# Tuning a minibinder against a Pseudorhodobacter protein

The starting design was a 90-residue minibinder that laid its β-strands against a gluconate 2-dehydrogenase subunit 3 family protein from an unclassified Pseudorhodobacter. Every structure and binding outcome described here was computed, not measured.

Target sequence: MEKLHSTLPLIADQATRPNAARDFTAAFFALYEAQAAGLTKAQQETVDRFLIGSAHILEPALPFLDYNLSDRIEARLASGAQADDWPIICQLRSTLEALKELYDLHLPVADLIPDDPDLDQALRDHAKGATGVTAPKGFPDSHWWWAQAKA

Starting binder sequence: GIIIVATKRKKKNHIVIKLVDPDDPSTVYELILVRVERKGKPPEYKKYLGKEGSDSYIYFKTDYKEALKELLKAENPEEFEEIANKLSKR

Structure prediction before any mutation:
């Protein structure tokens, strides 16, 4: 939570800090991972307050985060997606989906982060070379890219 | 001066315009346009500008055609970045 609170103003002030998007998206994935694994009621309330309070700040940055995450996935796919890349690709793709899932009640996420069938097809095409990747605990079946690693 | 070297479409709603100073081609700038459509509203383009490969892009509200005209006035990367910073403050 602390990292999300500290990085949120930085991505809203997009001109001032290198790695702000990387830091925020990494912290956001950790938040989602913790929520998926199971939070206490007090922890869930803290997360819910963060999502509500951050939504209007994050809205102008969401289309850029979509670009940033998608571009990082595409770059790793274009370079041949080594075995070490696949867990990272899955994490980036899940972070993008987590942004949509967690902000769905607060922002028009389908408009800000539209579906990308070409990216998802590229993930399916590439997954047959991946090995040893398991979805984090509690991740939904809608994050199918983790399961493609069984090919 | 700064010139456009590529315009690429990423996803259906992303347009990426790449700009470079030919005298310093190792630095590539990206102007990213994201088309956002909301029910009952005109389409809006969100605009982000930064160095290729960086995670630190500026957001600006200025119309992208106007912003691009201003950015293309730059003679070198220092001028380009000065113009970019002015756009972010509008």

At the centre of the site lay a helical stretch of the target presenting Pro60, Pro63, Phe64 and Tyr67. Binder Tyr48 rested against target Pro63 and Phe64 and hydrogen-bonded to the backbone of Pro60. Binder Val34 and Lys46 also met target Pro63, while binder His14, Glu30 and Ile32 gathered around target Tyr67. Salt bridges flanked this patch, joining binder Lys10 to target Asp71 and Glu74, binder Lys11 to target Asp66, binder Arg38 to target Glu59, and binder Asp55 to target Arg22.

A script chose the substitutions. Each mutant was built from, and compared with, the best design so far, called the reference.

## 1. Tyr48Arg

The Tyr48Arg form of the binder was predicted to grip the target less tightly. On the binder's fourth strand, the tyrosine had offered a flat ring to target Pro63 and Phe64 and a hydrogen bond to the Pro60 backbone. The mutant could not be placed reliably, so its contacts were unknown. Arginine can donate hydrogen bonds, but its flexible, charged side chain was probably a poor replacement on this nonpolar surface. The starting design remained the reference.

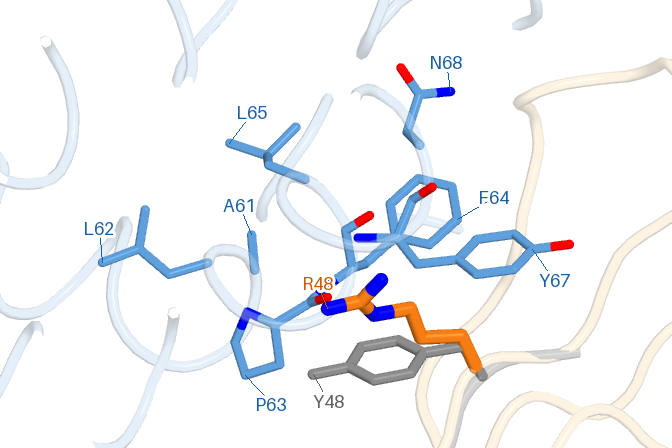
Tyr48Arg laid onto the earlier design's pose, with the old side chain in gray, the new one in orange and target residues, including Pro63, Phe64 and Tyr67, in blue. These views use one predicted model apiece and draw its polar contacts as dashes; the text counts only contacts that most of the models share.

## 2. Val16Trp/Glu30Leu/Tyr48Leu

With Val16Trp/Glu30Leu/Tyr48Leu swapped in, the design ended up a weaker predicted binder and was set aside. Binder Val16, on the second strand, had only grazed target Tyr67, to which binder Glu30, on the third, had hydrogen-bonded. Leucine side chains could supply neither that bond nor the one from binder Tyr48 to target Pro60, and tryptophan added considerable bulk. No dependable model of the complex emerged, and the loss could not be assigned to any one substitution.

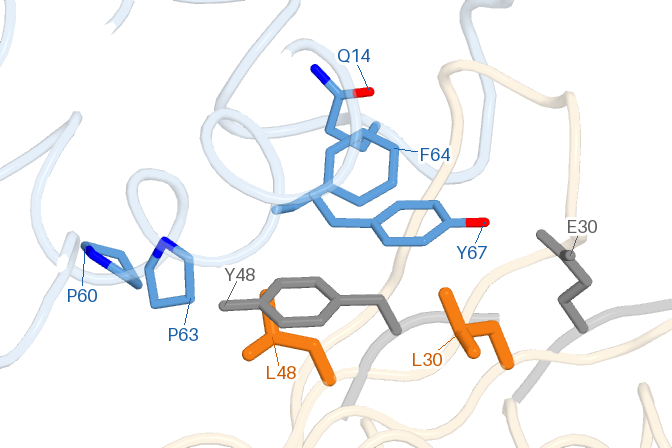
Tyr48Leu and Glu30Leu, with target Gln14, Pro60, Pro63, Phe64 and Tyr67.

## 3. Tyr48Leu

The computed effect of Tyr48Leu alone on binding was detrimental, so the reference stood. This part of the previous mutant was therefore harmful by itself, although that did not clear the other two substitutions. The binder's placement was again uncertain. Leucine is hydrophobic but lacks the ring that had met target Pro63 and Phe64 and a hydroxyl to reach Pro60, suggesting that nonpolar character alone was insufficient.

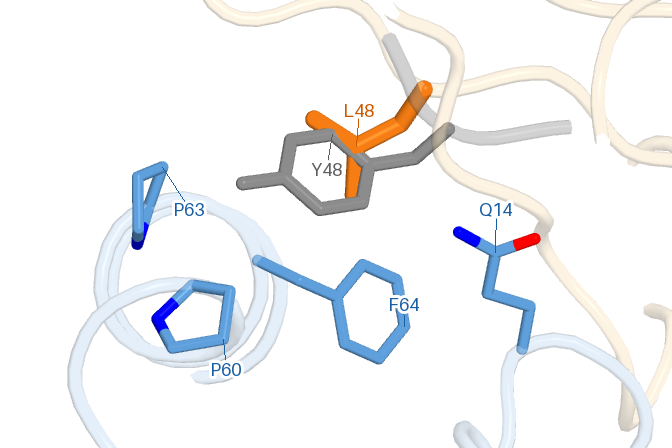
Tyr48Leu, with target Gln14, Pro60, Pro63 and Phe64.

## 4. Glu37His

In the computational screen, Glu37His was predicted to weaken binding, and it was dropped. Binder Glu37 sat in a loop and only brushed target Asp111. Removing a negative charge near an aspartate might have seemed harmless or helpful, yet the mutant had no well-defined position on the target. The contacts did not explain this result.

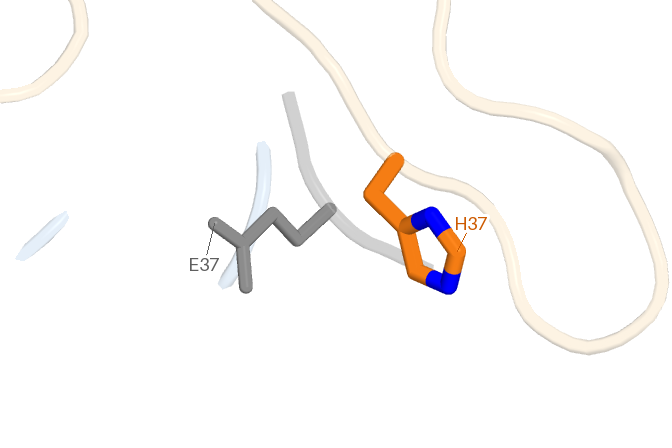
Glu37His, with no target residue close enough to be drawn.

## 5. Glu30Tyr/Ser56Val/Tyr59His

Built from the reference, the Glu30Tyr/Ser56Val/Tyr59His mutant was the weaker predicted binder of the two. Binder Glu30 had hydrogen-bonded to target Tyr67, and binder Ser56, in a loop, to the backbone of target Gln14. Binder Tyr59, on the fifth strand, had lightly touched target Gln14 and Pro60. Valine has no hydroxyl and tyrosine is much bulkier than glutamate, so either hydrogen bond may have suffered. The new contacts could not be established, nor the substitutions separated, and none was kept.

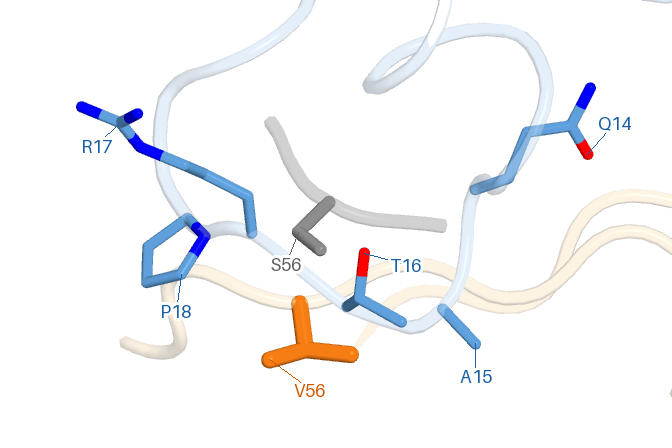
Ser56Val laid onto the earlier design's pose, with target Gln14, Ala15, Thr16, Arg17 and Pro18.

## 6. Lys11Gln/Asp55Tyr/Ile58Val

The Lys11Gln/Asp55Tyr/Ile58Val form was predicted to hold the target less tightly and was discarded. Binder Lys11, on the first strand, had paired with target Asp66 and touched Asp116. Binder Asp55, in a loop, had paired with target Arg22, hydrogen-bonded to Asn68 and touched Asn19. On the fifth strand, binder Ile58 had leaned on target Ala15. Neutralizing the salt-bridge partners was a plausible cost, as was shortening the isoleucine, but there was no trustworthy structure to check either idea against.

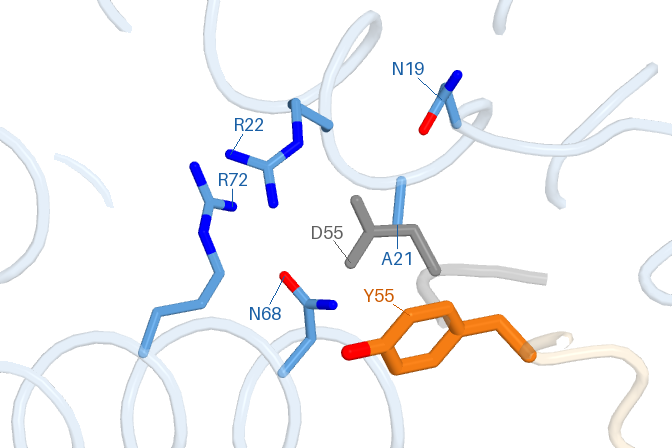
Asp55Tyr laid onto the earlier design's pose, with target residues including Asn19, Arg22 and Asn68.

## 7. Lys73Glu

Swapping in Lys73Glu produced a stronger predicted binder, which became the reference. Position 73 lay in the binder's first helix, where neither lysine nor glutamate made lasting contact with the target. Elsewhere, binder Lys46 lost its contact with target Pro63. The charge reversal may have acted through the binder's own fold or overall charge, but the interface offered no explanation.

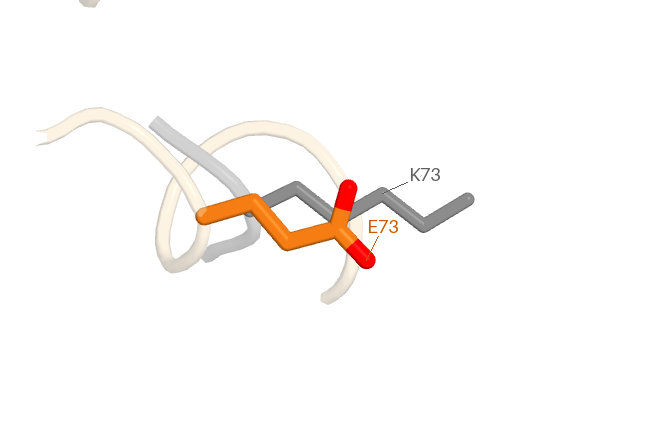
Lys73Glu, with no target residue near enough to be shown.

## 8. Gly50Tyr

The modelled effect of Gly50Tyr on binding was favorable. Glycine, on the binder's fourth strand, had no side chain and no persistent target contact, whereas tyrosine lay against target Phe64. Binder Lys46 also regained target Pro63 and formed a salt bridge with Glu59. Binder Asp55 exchanged its hydrogen bond to target Asn68 for a backbone-to-backbone bond with Ala21.

Covering a nonpolar ring with another aromatic ring probably helped, and tyrosine generally suits a β-strand better than glycine does. The new reference carried both Gly50Tyr and Lys73Glu.

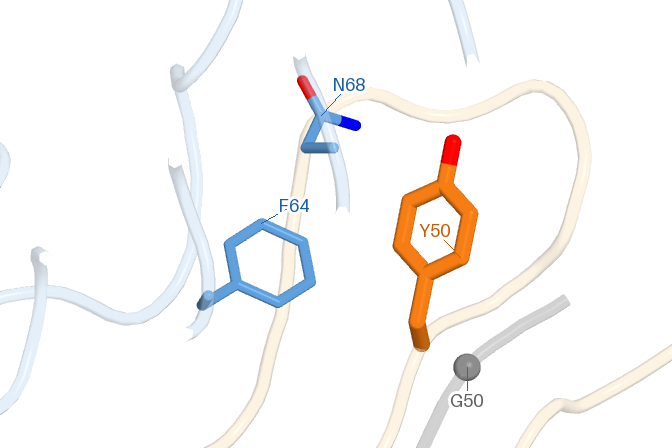
Gly50Tyr, with target Phe64 and Asn68.

## 9. Glu37Lys/Lys46Trp/Tyr59Phe

Glu37Lys/Lys46Trp/Tyr59Phe was predicted to strengthen binding, and all three substitutions were carried forward. On the fourth strand, binder Trp46 gave up the lysine's salt bridge to target Glu59 but spread across Glu59, Pro60, Pro63 and Leu112. Binder Phe59 rested on target Pro60, as the tyrosine had in the reference, and binder Lys37 skimmed target Asp111 much as the glutamate had. Binder Val36 lost its contact with that aspartate.

The broad tryptophan ring made the most visible difference and may have buried enough surface to outweigh the lost ion pair. It was never tested alone, however, so the gain belonged to the combination.

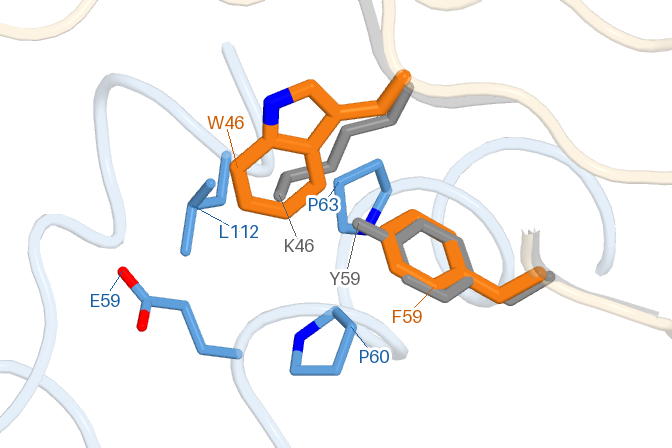
Lys46Trp and Tyr59Phe, with target Glu59, Pro60, Pro63 and Leu112.

## 10. Tyr48Ser

The Tyr48Ser mutant, made from this new reference, was by far the weaker predicted binder and was not retained. It could not be positioned with confidence. Serine kept a hydroxyl, but on a side chain probably too short to reach the target Pro60 backbone or cover Pro63 and Phe64. The aromatic residues now at binder positions 46 and 50 evidently did not compensate.

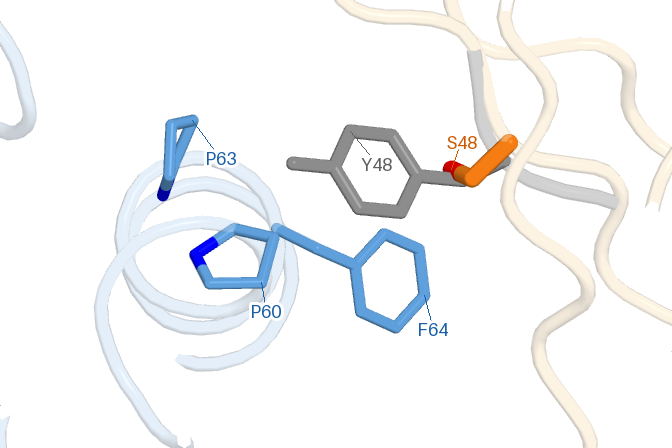
Tyr48Ser, with target Pro60, Pro63 and Phe64.

## 11. Ile2Lys/Val34Ser/Tyr64Phe

The Ile2Lys/Val34Ser/Tyr64Phe form was predicted to grip the target more tightly and became the reference. Binder positions 2, in a loop, and 64, in the first helix, had no sustained target contact before or after. On the third strand, binder Ser34 only grazed target Pro63, against which valine had packed.

The larger changes occurred elsewhere. Binder Lys11 gained contact with target Tyr67 and a salt bridge to Glu74, and binder Lys12 settled against target Pro114. Binder Lys10 lost its salt bridges to target Asp71 and Glu74, and binder Asp55 lost its backbone bond to target Ala21. A smaller residue at binder position 34 may have let the strands sit differently, but the individual contributions remained unresolved.

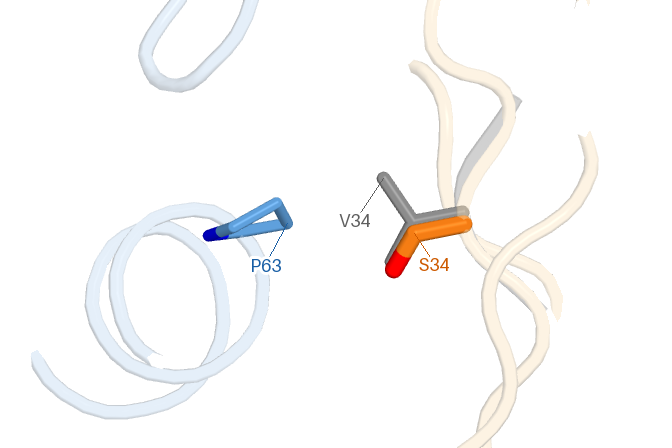
Val34Ser, with target Pro63.

## 12. Tyr48Phe

With Tyr48Phe swapped in, the design ended up a far weaker predicted binder, and the tyrosine stayed. Phenylalanine still lay against target Pro63 and Phe64, but the hydrogen bond to the Pro60 backbone disappeared, as did one from binder Tyr57 to the backbone of target Ala61.

Because only the hydroxyl was removed, this was an unusually clean comparison. It suggested that the hydroxyl anchored the ring and helped align neighboring contacts. A need for both ring and hydroxyl also fitted the results for arginine, leucine and serine.

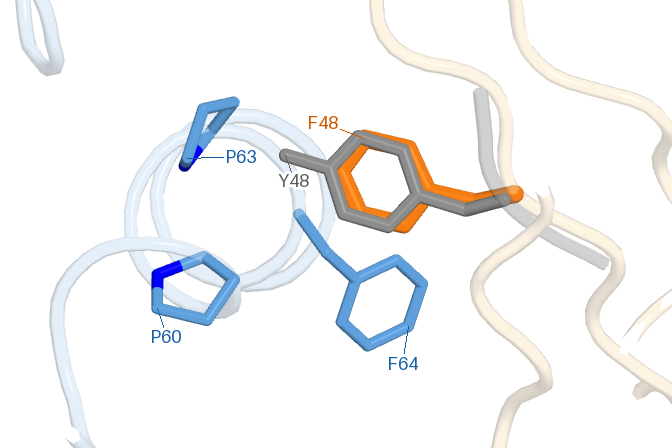
Tyr48Phe, with target Pro60, Pro63 and Phe64.

## 13. Ser34Tyr

The predicted effect of Ser34Tyr on binding was detrimental, leaving the reference unchanged. Where serine had scarcely reached target Pro63, tyrosine pressed against Pro63 and Asp66 and hydrogen-bonded to Asp66 and the Leu112 backbone. Binder Lys12 also gained a hydrogen bond to the backbone of target Asp115, but lost its salt bridge to Asp66. Binder Lys11 lost both its contact with target Tyr67 and its hydrogen bond to Ser70.

The large ring seemed to make its contacts at the expense of more valuable ones nearby, a reason to inspect the whole interface after any substitution.

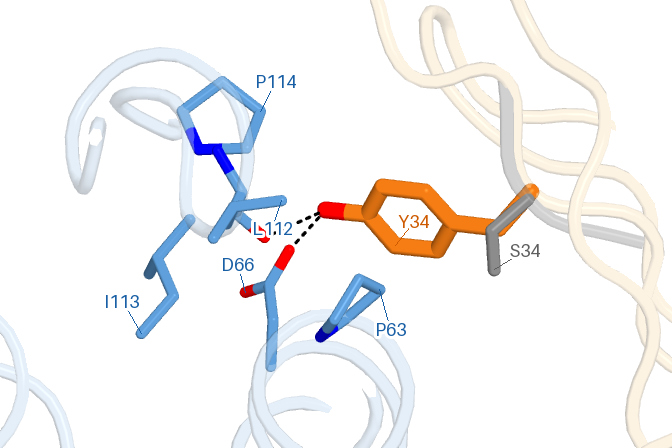
Ser34Tyr, with target Pro63, Asp66, Leu112, Ile113 and Pro114.

## 14. Ser34Asp

In the screen, Ser34Asp was predicted to weaken binding greatly and was rejected. The serine had sat at the edge of target Pro63, and no reliable arrangement was found for its replacement. Aspartate is fairly small, so charge was a likelier problem than bulk. Its carboxylate would have faced a nonpolar proline, near target Asp66 in an already acidic region.

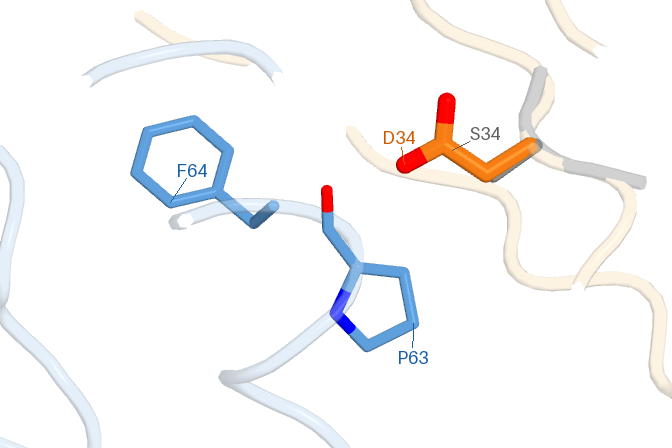
Ser34Asp laid onto the earlier design's pose, with target Pro63 and Phe64.

## 15. Arg38Trp

The Arg38Trp mutant was predicted to be a much weaker binder than the reference it came from, so the arginine was kept. From its loop, binder Arg38 had formed a salt bridge with target Glu59 and lain against Asp111. The mutant's placement was too uncertain to interpret, but tryptophan offered no positive charge to these acidic residues, which probably contributed to the loss.

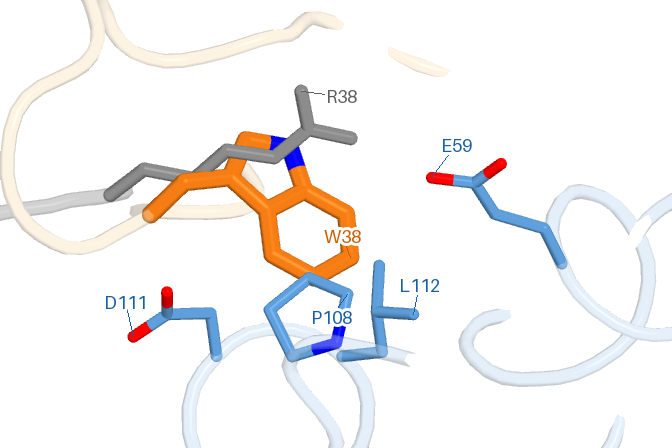
Arg38Trp laid onto the earlier design's pose, with target Glu59, Pro108, Asp111 and Leu112.

## The final design and what the target wanted

The best design overall was mutant 11, which carried Ile2Lys/Val34Ser/Glu37Lys/Lys46Trp/Gly50Tyr/Tyr59Phe/Tyr64Phe/Lys73Glu. Its predicted binding was far better than that of the starting design, and its interface was modelled with confidence.

Final binder sequence: GKIIVATKRKKKNHIVIKLVDPDDPSTVYELILSRVKRKGKPPEYWKYLYKEGSDSYIFFKTDFKEALKELLEAENPEEFEEIANKLSKR

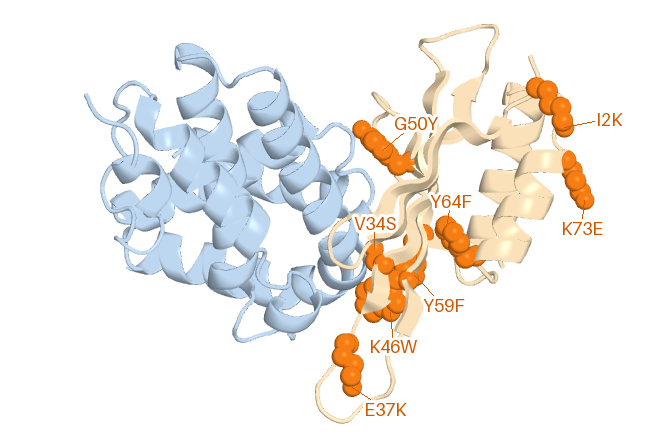
The whole final complex, with the target in pale blue, the binder in pale orange and side chains that differ from the start as orange spheres.

The predictions favored an aromatic cover over target Pro60, Pro63 and Phe64. The clearest requirement was tyrosine at binder position 48, supplying both a ring and a hydrogen bond to the target backbone. Tyrosine at binder position 50 helped on its own, while Trp46 and Phe59 were favored as part of a combination. Binder Tyr57 and Ile32 extended this cover, and binder His14, Val16 and Glu30 met target Tyr67, although none of these was tested singly.

Around that patch, the models favored positive side chains facing the target's acids: binder Arg38 at target Glu59 and, on less direct evidence, binder Lys11 at target Glu74 and binder Lys12 at target Asp66. Binder position 34 appeared best suited to a small, uncharged residue, and glutamate at position 73 helped for reasons the contacts did not reveal. The predictions argued against bulk or negative charge at binder position 34, against trading the charge of Arg38 for an aromatic ring, and against giving up either the ring or the hydroxyl of Tyr48.